Designing a minibinder against a DUF488 family protein

The starting design is a 65-residue minibinder with three helices. Its target is a DUF488 family protein from a Verrucomicrobiaceae bacterium, possibly a single domain of it. All structures and binding effects described here come from computation, and none from measurement.

Target sequence: MPVHLYRYGTPRQLGEGVRIGVARHAPVGVRREDRARQGWFDSWLPLLAPPDALAADYAERRISAAVFRRGYRAAMEHSAPCRQVIRLLAAFSRTAPVSLGCFCRDEESCHRSILRELVLKNLPPGPHPPEPDAGTVERYASPVCLSAWFENGLL

Starting design: MSAEELYYLLKAFLKHAEGYGKDSVKAPIKEFFNFFDYFKDEDGEEFKEYEKKIKELVEEFLKSR

Folding the sequences together gives this model.
């Protein structure tokens, strides 16, 4: 299974891979170096949290779970940064599993389940997609462009 | 988007990819670099610092293979 769900602070299970925190707020009073060890996450990507207004409307019961789920999916799909990181997580999950975490106990009432669907929808079907124009990297990127460095440094 | 969190994301991925050969990790690492480069035009001090650390991570991972 390439993509799992977990709850912050739970013991790690075999096969979880990388723990990714997708709640809006970091744990209060926890230093960054302690986050992974204490079961919070290995990396924190709050851009994947629900927009504040959507989360508040759902928490205050002003919208249904169905409206919340549709609103969250739309928010992720209409944000270029969110689409990019979802594609990245999908690419990672082919090699190492990723686990998506939040404070919520109920996976079905949480954005994590929808985010998992979006990541799985973006799993690459083969080795990799068509390459962007490599010549463009030279014109637009500094000498420190990581894509050009990586491509040129491998045999 | 935080360059520091991207660094720890890659670090954790590479830890969990230790059983894989170079060919198995090329595509996800390339996708990571495309993503990181997408944001490098933001205020670049944090991204410039972490760019060096990211190169070091990948070099160390590939050298130890």

The binder's first helix lies across the target's Val18, Ser43, Leu89 and Phe92. Its second runs along the target helix bearing Gln84, Leu88, Phe92 and Thr95, and also meets the target stretch from Leu146 to Glu151. Its third rests against target Leu146, Trp149 and Phe150. Edits always refer to the binder, and each mutant is made from and compared with the working design, the best one so far.

1. Q: In the second helix, binder Val25 grazes target Thr95 and binder Pro28 rests on target Phe92. How would a binder carrying p.Val25Tyr + p.Pro28Tyr fare? A: Likely far worse than the working design. Tyr25 still only grazes, while Tyr28 spreads over target Leu88, Ala91 and Phe92. The first helix loses contacts with target Arg32, Arg35 and Ser43, so the added bulk may unseat the binder, though neither edit can be singled out.

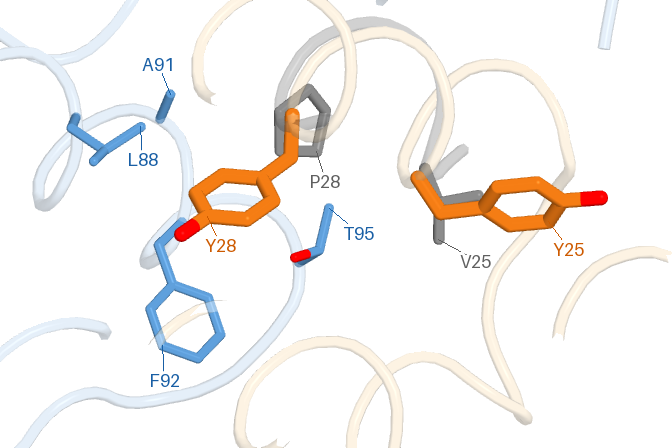
The edits p.Val25Tyr + p.Pro28Tyr beside target Leu88, Ala91, Phe92 and Thr95, with old side chains gray, new ones orange and target residues blue. These views use one predicted model apiece and draw its polar contacts as dashes; the discussion ignores those that don't recur across predictions.

2. Q: Binder Glu5, in the first helix, forms a salt bridge with target Arg35 and hydrogen bonds with target Ser43 and Trp44. Binder Tyr38, in the second, brushes target Ala80 and Gln84. Is p.Glu5Gln + p.Tyr38Ser neutral for binding? A: Yes, it is predicted to be. Both new residues make only glancing contact. Glu5's polar links seem dispensable, perhaps offset by a new hydrogen bond from binder His16 to target Asp42.

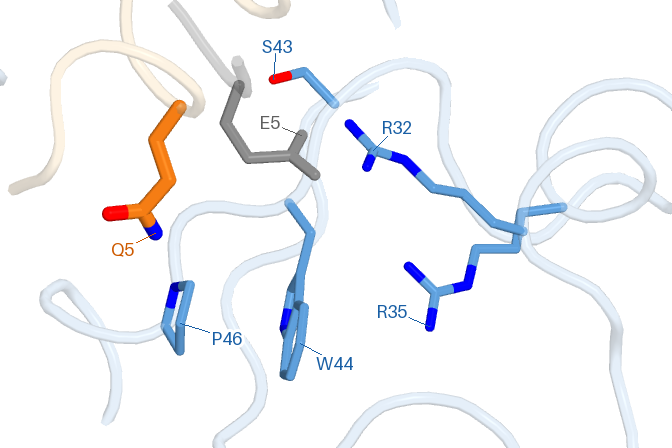
The edit p.Glu5Gln near target Arg32, Arg35, Ser43, Trp44 and Pro46.

3. Q: In the first helix, binder Tyr8 leans on target Arg32, while binder His16 touches target Val18 and hydrogen-bonds to the backbone of target Gly17. Would p.Tyr8Asn + p.His16Arg make the binder better? A: Probably, yes, and this becomes the working design. Asn8 only skims target Asp42 and Ser43. Arg16 keeps the backbone bond and adds a salt bridge with Asp42, despite the like charge of target Arg12 nearby. That pairing plausibly explains the gain, but the edits are not tested separately.

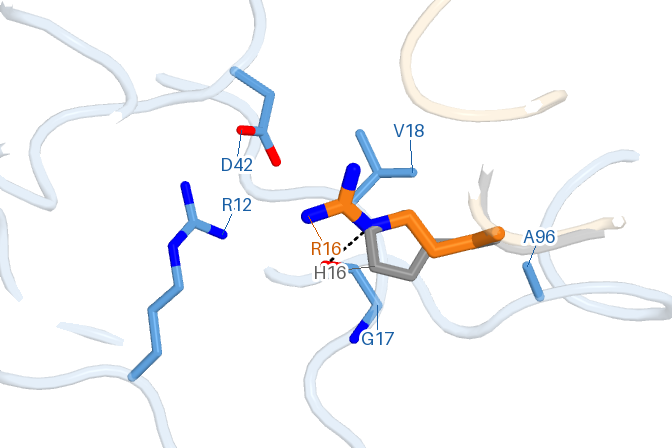
The edit p.His16Arg among target Arg12, Gly17, Val18, Asp42 and Ala96.

4. Q: Binder Glu5 still pairs with target Arg35 and bonds to target Ser43 and Trp44. With p.Glu5Arg, how would the binder compare? A: It is predicted to do worse. Arg5 keeps the bond to Trp44's backbone and reaches target Pro46, but loses Arg35 and Ser43. Since uncharged glutamine is tolerated in mutant 2, the likely trouble is a positive charge near Arg35.

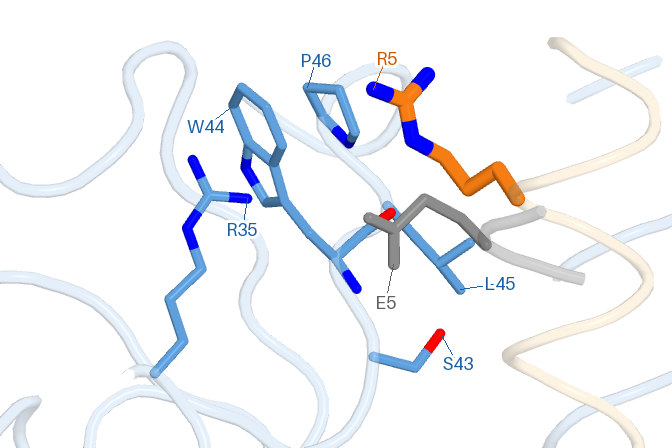
The edit p.Glu5Arg beside target Arg35, Ser43, Trp44, Leu45 and Pro46.

5. Q: Binder Glu4, in the first helix, forms a salt bridge with target Arg32, and binder Phe32, in the second, sits against target Leu88 and Phe92. Does p.Glu4Asp + p.Phe32Asn leave binding unchanged? A: No, it is predicted to be highly detrimental. The binder docks differently, and neither new residue holds on to the target. Replacing a ring on a hydrophobic patch with a small amide is the likelier cause, though the shortened acid may contribute.

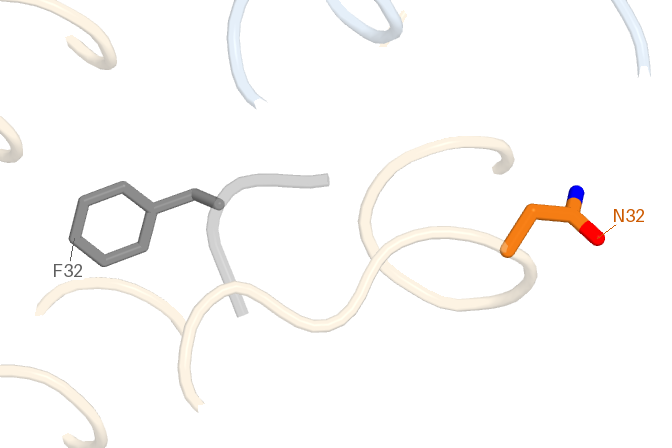
The edit p.Phe32Asn in overlaid binder models, with no target residue near enough to draw.

6. Q: Binder Glu5 has its links to target Arg35, Ser43 and Trp44, and binder Phe35, in the second helix, lies against target Pro81, Gln84, Val85 and Leu88. Would p.Glu5Gln + p.Phe35Trp improve the binder? A: Probably not; it looks far worse. Gln5 makes only faint contact, and Trp35 trades Pro81 and Val85 for target Arg87. Given the earlier tolerance of Gln5, suspicion falls on a ring too large for this site.

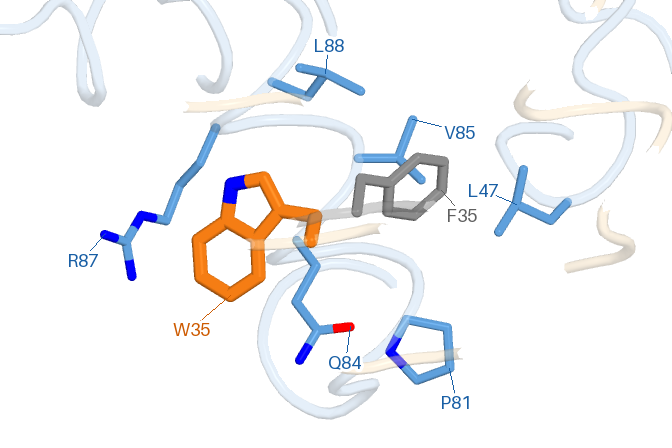
The edit p.Phe35Trp among target Leu47, Pro81, Gln84, Val85, Arg87 and Leu88.

7. Q: Binder Phe35 covers target Pro81, Gln84, Val85 and Leu88. How would the binder do with p.Phe35Val? A: Likely better, and the edit joins the working design. Val35 keeps Gln84 and Leu88, binder Phe39 takes over Val85, and binder Leu9 gains target Leu45 and Leu89. The smaller side chain may let its neighbours settle closer, even though binder Glu5 loses its salt bridge and backbone bonds.

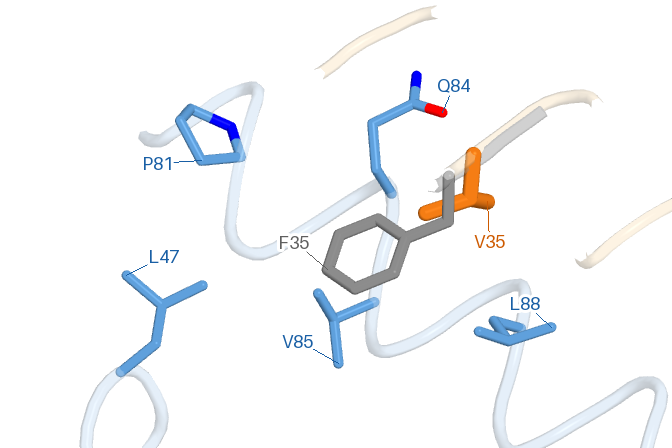
The edit p.Phe35Val among target Leu47, Pro81, Gln84, Val85 and Leu88.

8. Q: In the second helix, binder Asn34 grazes target Ser147 and binder Phe36 contacts target Leu146. Is p.Asn34Asp + p.Phe36Leu a neutral change? A: Yes, according to the prediction, so neither edit is kept. The binder shifts, Asp34 brushes target Arg87, and Leu36 has no lasting contact. Phe36's contact with Leu146 appears expendable.

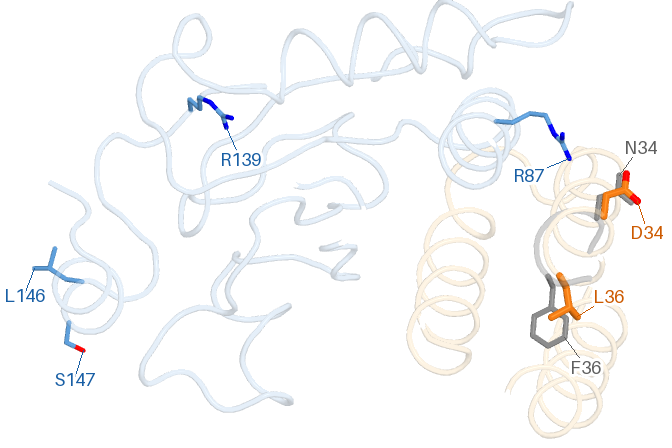
The edits p.Asn34Asp + p.Phe36Leu near target Arg87, Arg139, Leu146 and Ser147.

9. Q: Binder Pro28 rests on target Phe92, and binder Glu31, a turn further along, lies against target Arg87, Leu88 and Ala91. Would p.Pro28Asn + p.Glu31Phe make a better binder? A: Probably not; it looks worse. Asn28 adds a hydrogen bond to target Thr95, and Phe31 extends to target Pro129 and Pro132, but binder Ser24 loses its backbone bond to Thr95. Removing an acid beside Arg87 may cost more than the added contacts return.

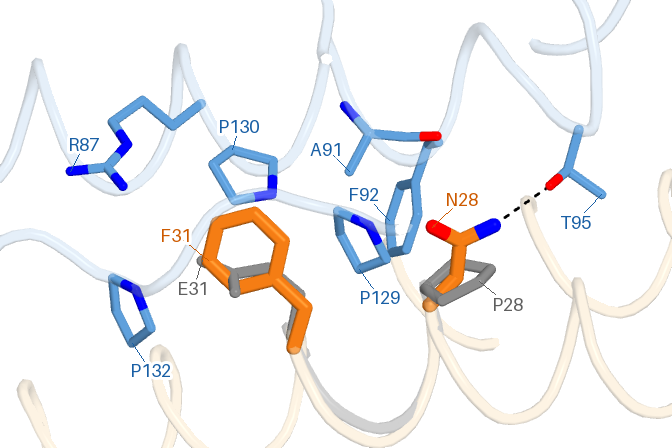
The edits p.Pro28Asn + p.Glu31Phe near target Arg87, Ala91, Phe92, Thr95, Pro129 and Pro132.

10. Q: Binder Glu31 meets target Arg87, Leu88 and Ala91, while binder Asp41, further down the same helix, stays clear of the target. How would p.Glu31Phe + p.Asp41Glu fare? A: Likely worse than the working design. Phe31 touches the same residues as the glutamate, and Glu41 also stays clear. The contacts explain little, but the edit shared with mutant 9 points toward position 31.

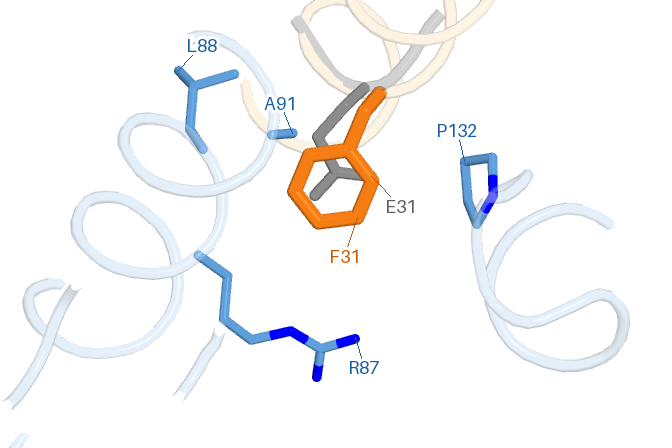
The edit p.Glu31Phe beside target Arg87, Leu88, Ala91 and Pro132.

11. Q: Binder Leu9, in the first helix, nestles among target Ser43, Leu45, Leu89 and Phe92, and binder Val35 touches target Gln84 and Leu88. Is p.Leu9Asn + p.Val35Ile neutral for binding? A: No, the predicted harm is large. The modelling finds no reliable placement for the binder, so new contacts cannot be read. A polar amide in Leu9's largely hydrophobic pocket is a likelier culprit than one extra carbon at position 35.

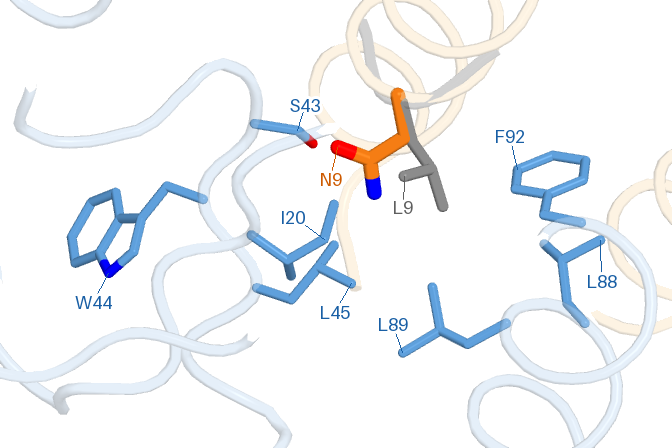
The edit p.Leu9Asn in overlaid models, among target Ile20, Ser43, Trp44, Leu45, Leu88, Leu89 and Phe92.

12. Q: Binder Phe13, in the first helix, lies on target Phe92, Thr95 and Ala96, and binder Pro28 also meets Phe92. Would p.Phe13Tyr + p.Pro28Asn help? A: Probably not; it looks unchanged. Both new residues hydrogen-bond to Thr95, and Asn28 also bonds to the backbone of target Ala91. Binder Tyr20 loses its own bond to Thr95, so gains and losses may cancel.

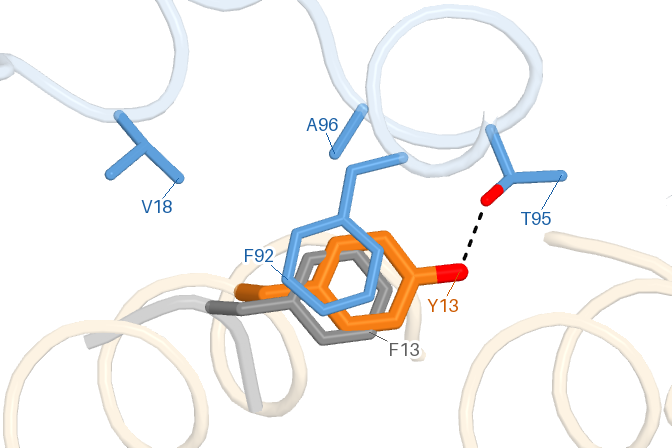
The edit p.Phe13Tyr beside target Val18, Phe92, Thr95 and Ala96.

13. Q: Binder Glu31 lies along target Arg87, Leu88 and Ala91. Were the binder to carry p.Glu31Phe alone, how would it fare? A: Likely far worse. The binder shifts, and Phe31 lands among target Ile20, Leu45, Leu88, Leu89 and Tyr140, while binder Leu9 loses Ser43, Leu45 and Leu89. Here the ring seems to compete for Leu9's pocket. Across all the Phe31 mutants, the simplest inference is that an acid suits Arg87's surroundings better than a ring.

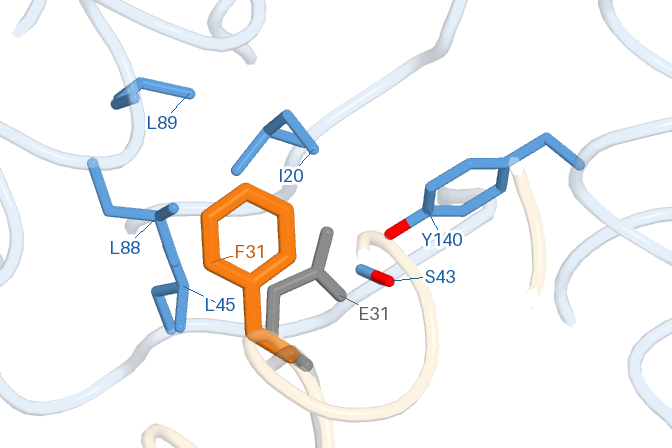
The edit p.Glu31Phe in overlaid models, with target Ile20, Ser43, Leu45, Leu88, Leu89 and Tyr140.

14. Q: Binder Phe13 touches target Phe92, Thr95 and Ala96, and binder Tyr20, in a loop, rests on Thr95 and bonds to its backbone. Is p.Phe13Tyr + p.Tyr20Lys neutral? A: Yes, binding is expected to stay about the same. Tyr13 hydrogen-bonds to Thr95, while Lys20 keeps the contact without the bond. Thr95 seems able to swap partners at little cost.

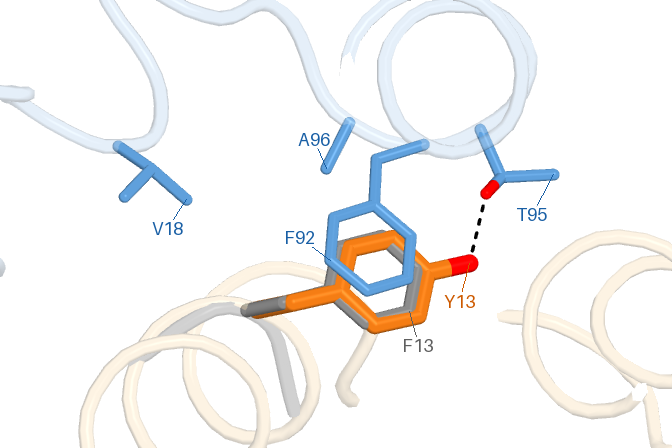
The edit p.Phe13Tyr with target Val18, Phe92, Thr95 and Ala96.

15. Q: In the second helix, binder Ser24 makes a backbone hydrogen bond to target Thr95, and binder Phe33 sits among target Leu146, Ser147, Trp149 and Phe150. Would p.Ser24Glu + p.Phe33Tyr improve the binder? A: Probably not; it looks much the same. Glu24 keeps the bond, which uses the main chain. Tyr33 makes no consistent contact, and the contacts do not explain why that costs so little.

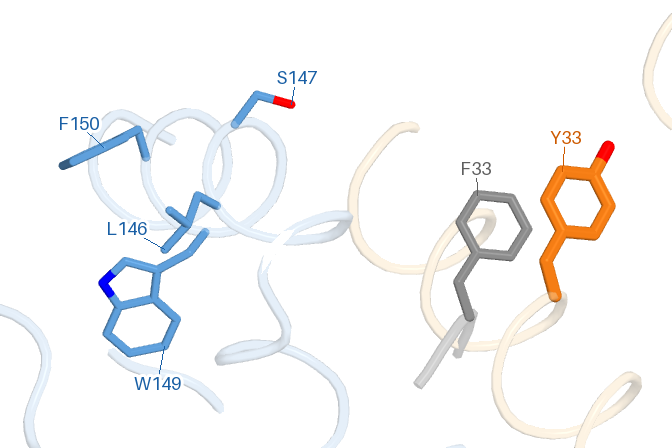
The edit p.Phe33Tyr near target Leu146, Ser147, Trp149 and Phe150.

16. Q: Binder Lys26, in the second helix, skims target Phe150, Leu154 and Leu155, and binder Lys55, in the third, lies against target Leu146 and Trp149. How would p.Lys26Val + p.Lys55Phe compare? A: Likely on par with the working design. Neither replacement stays in touch with the target, which suggests these lysine contacts contribute little.

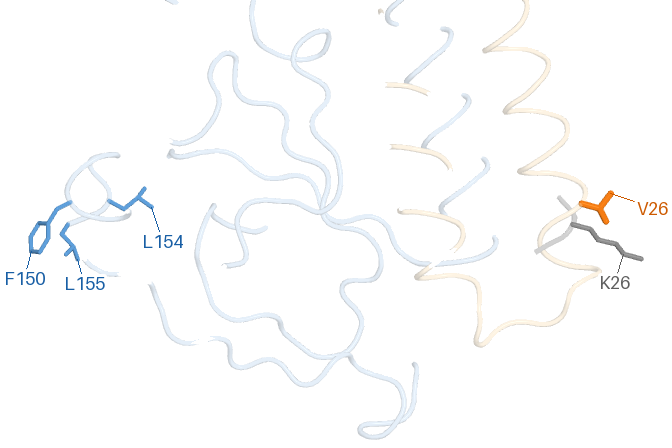
The edit p.Lys26Val near target Phe150, Leu154 and Leu155.

17. Q: Binder Ile29, in the second helix, contacts target Phe150, and binder Glu51, in the third, contacts target Leu146. Is p.Ile29Lys + p.Glu51Asp neutral for binding? A: No, it is predicted to be detrimental. Both contacts disappear, and binder Phe33 also lets go of Phe150. A charged lysine probably suits that aromatic surface poorly, though the shorter Asp51 may share the blame.

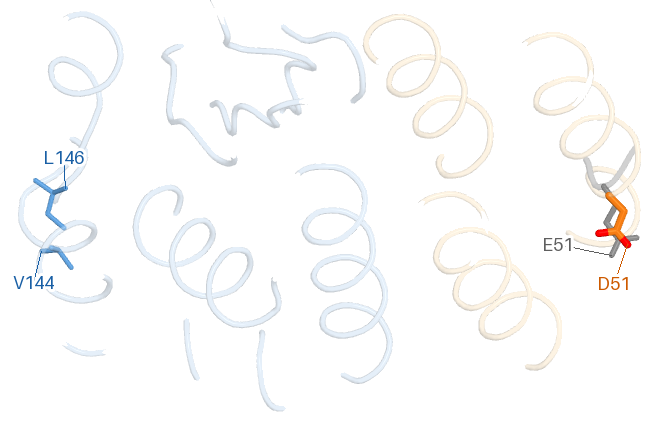
The edit p.Glu51Asp near target Val144 and Leu146.

18. Q: Binder Phe13 rests on target Phe92, Thr95 and Ala96. Would p.Phe13Tyr by itself make the binder better? A: Probably not; it looks unchanged. The ring stays on Phe92 and Ala96 and gains a hydrogen bond to Thr95, while binder Tyr20 and Ser24 lose theirs. The hydroxyl apparently exchanges bonds for no net gain.

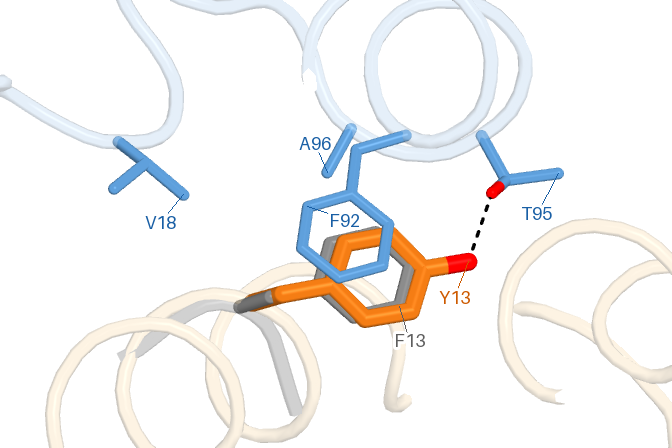
The edit p.Phe13Tyr next to target Val18, Phe92, Thr95 and Ala96.

The best design overall is mutant 7, which carries p.Tyr8Asn + p.His16Arg + p.Phe35Val. It is predicted to bind better than the starting design, and its interface is modelled with confidence.

Final design: MSAEELYNLLKAFLKRAEGYGKDSVKAPIKEFFNVFDYFKDEDGEEFKEYEKKIKELVEEFLKSR

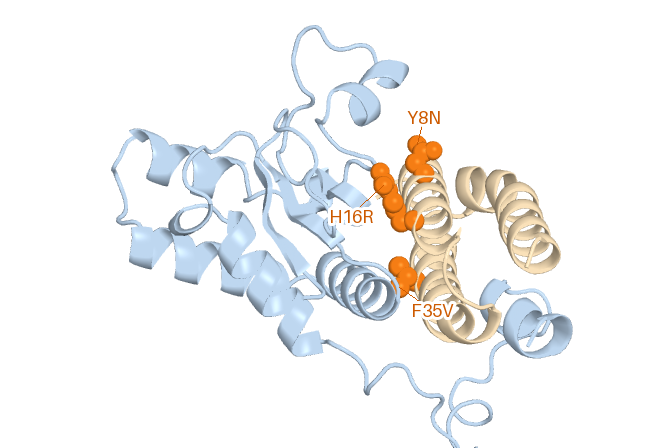
The final complex, with the target pale blue, the binder pale orange and the side chains that differ from the start as orange spheres.

What does this target want from a binder? The predictions favor hydrophobic side chains over its Leu45, Leu88, Leu89 and Phe92 surface: leucine at binder position 9, phenylalanine at 32, and phenylalanine or tyrosine at 13. They also favor isoleucine at 29 against target Phe150 and arginine at 16 beside target Asp42. The support for positions 9, 16, 29 and 32 comes from paired edits and is less certain. Single edits favor a compact valine over phenylalanine at 35, and glutamate over phenylalanine at 31, beside target Arg87.

The predictions argue against arginine at binder position 5 and, more tentatively, against asparagine at 9 or 32, lysine at 29, tryptophan at 35, and tyrosines at 25 and 28 together. Binder positions 20, 24, 26, 33, 34, 36, 38 and 55 tolerate the edits tried, and new hydrogen bonds to target Thr95 bring no predicted gain.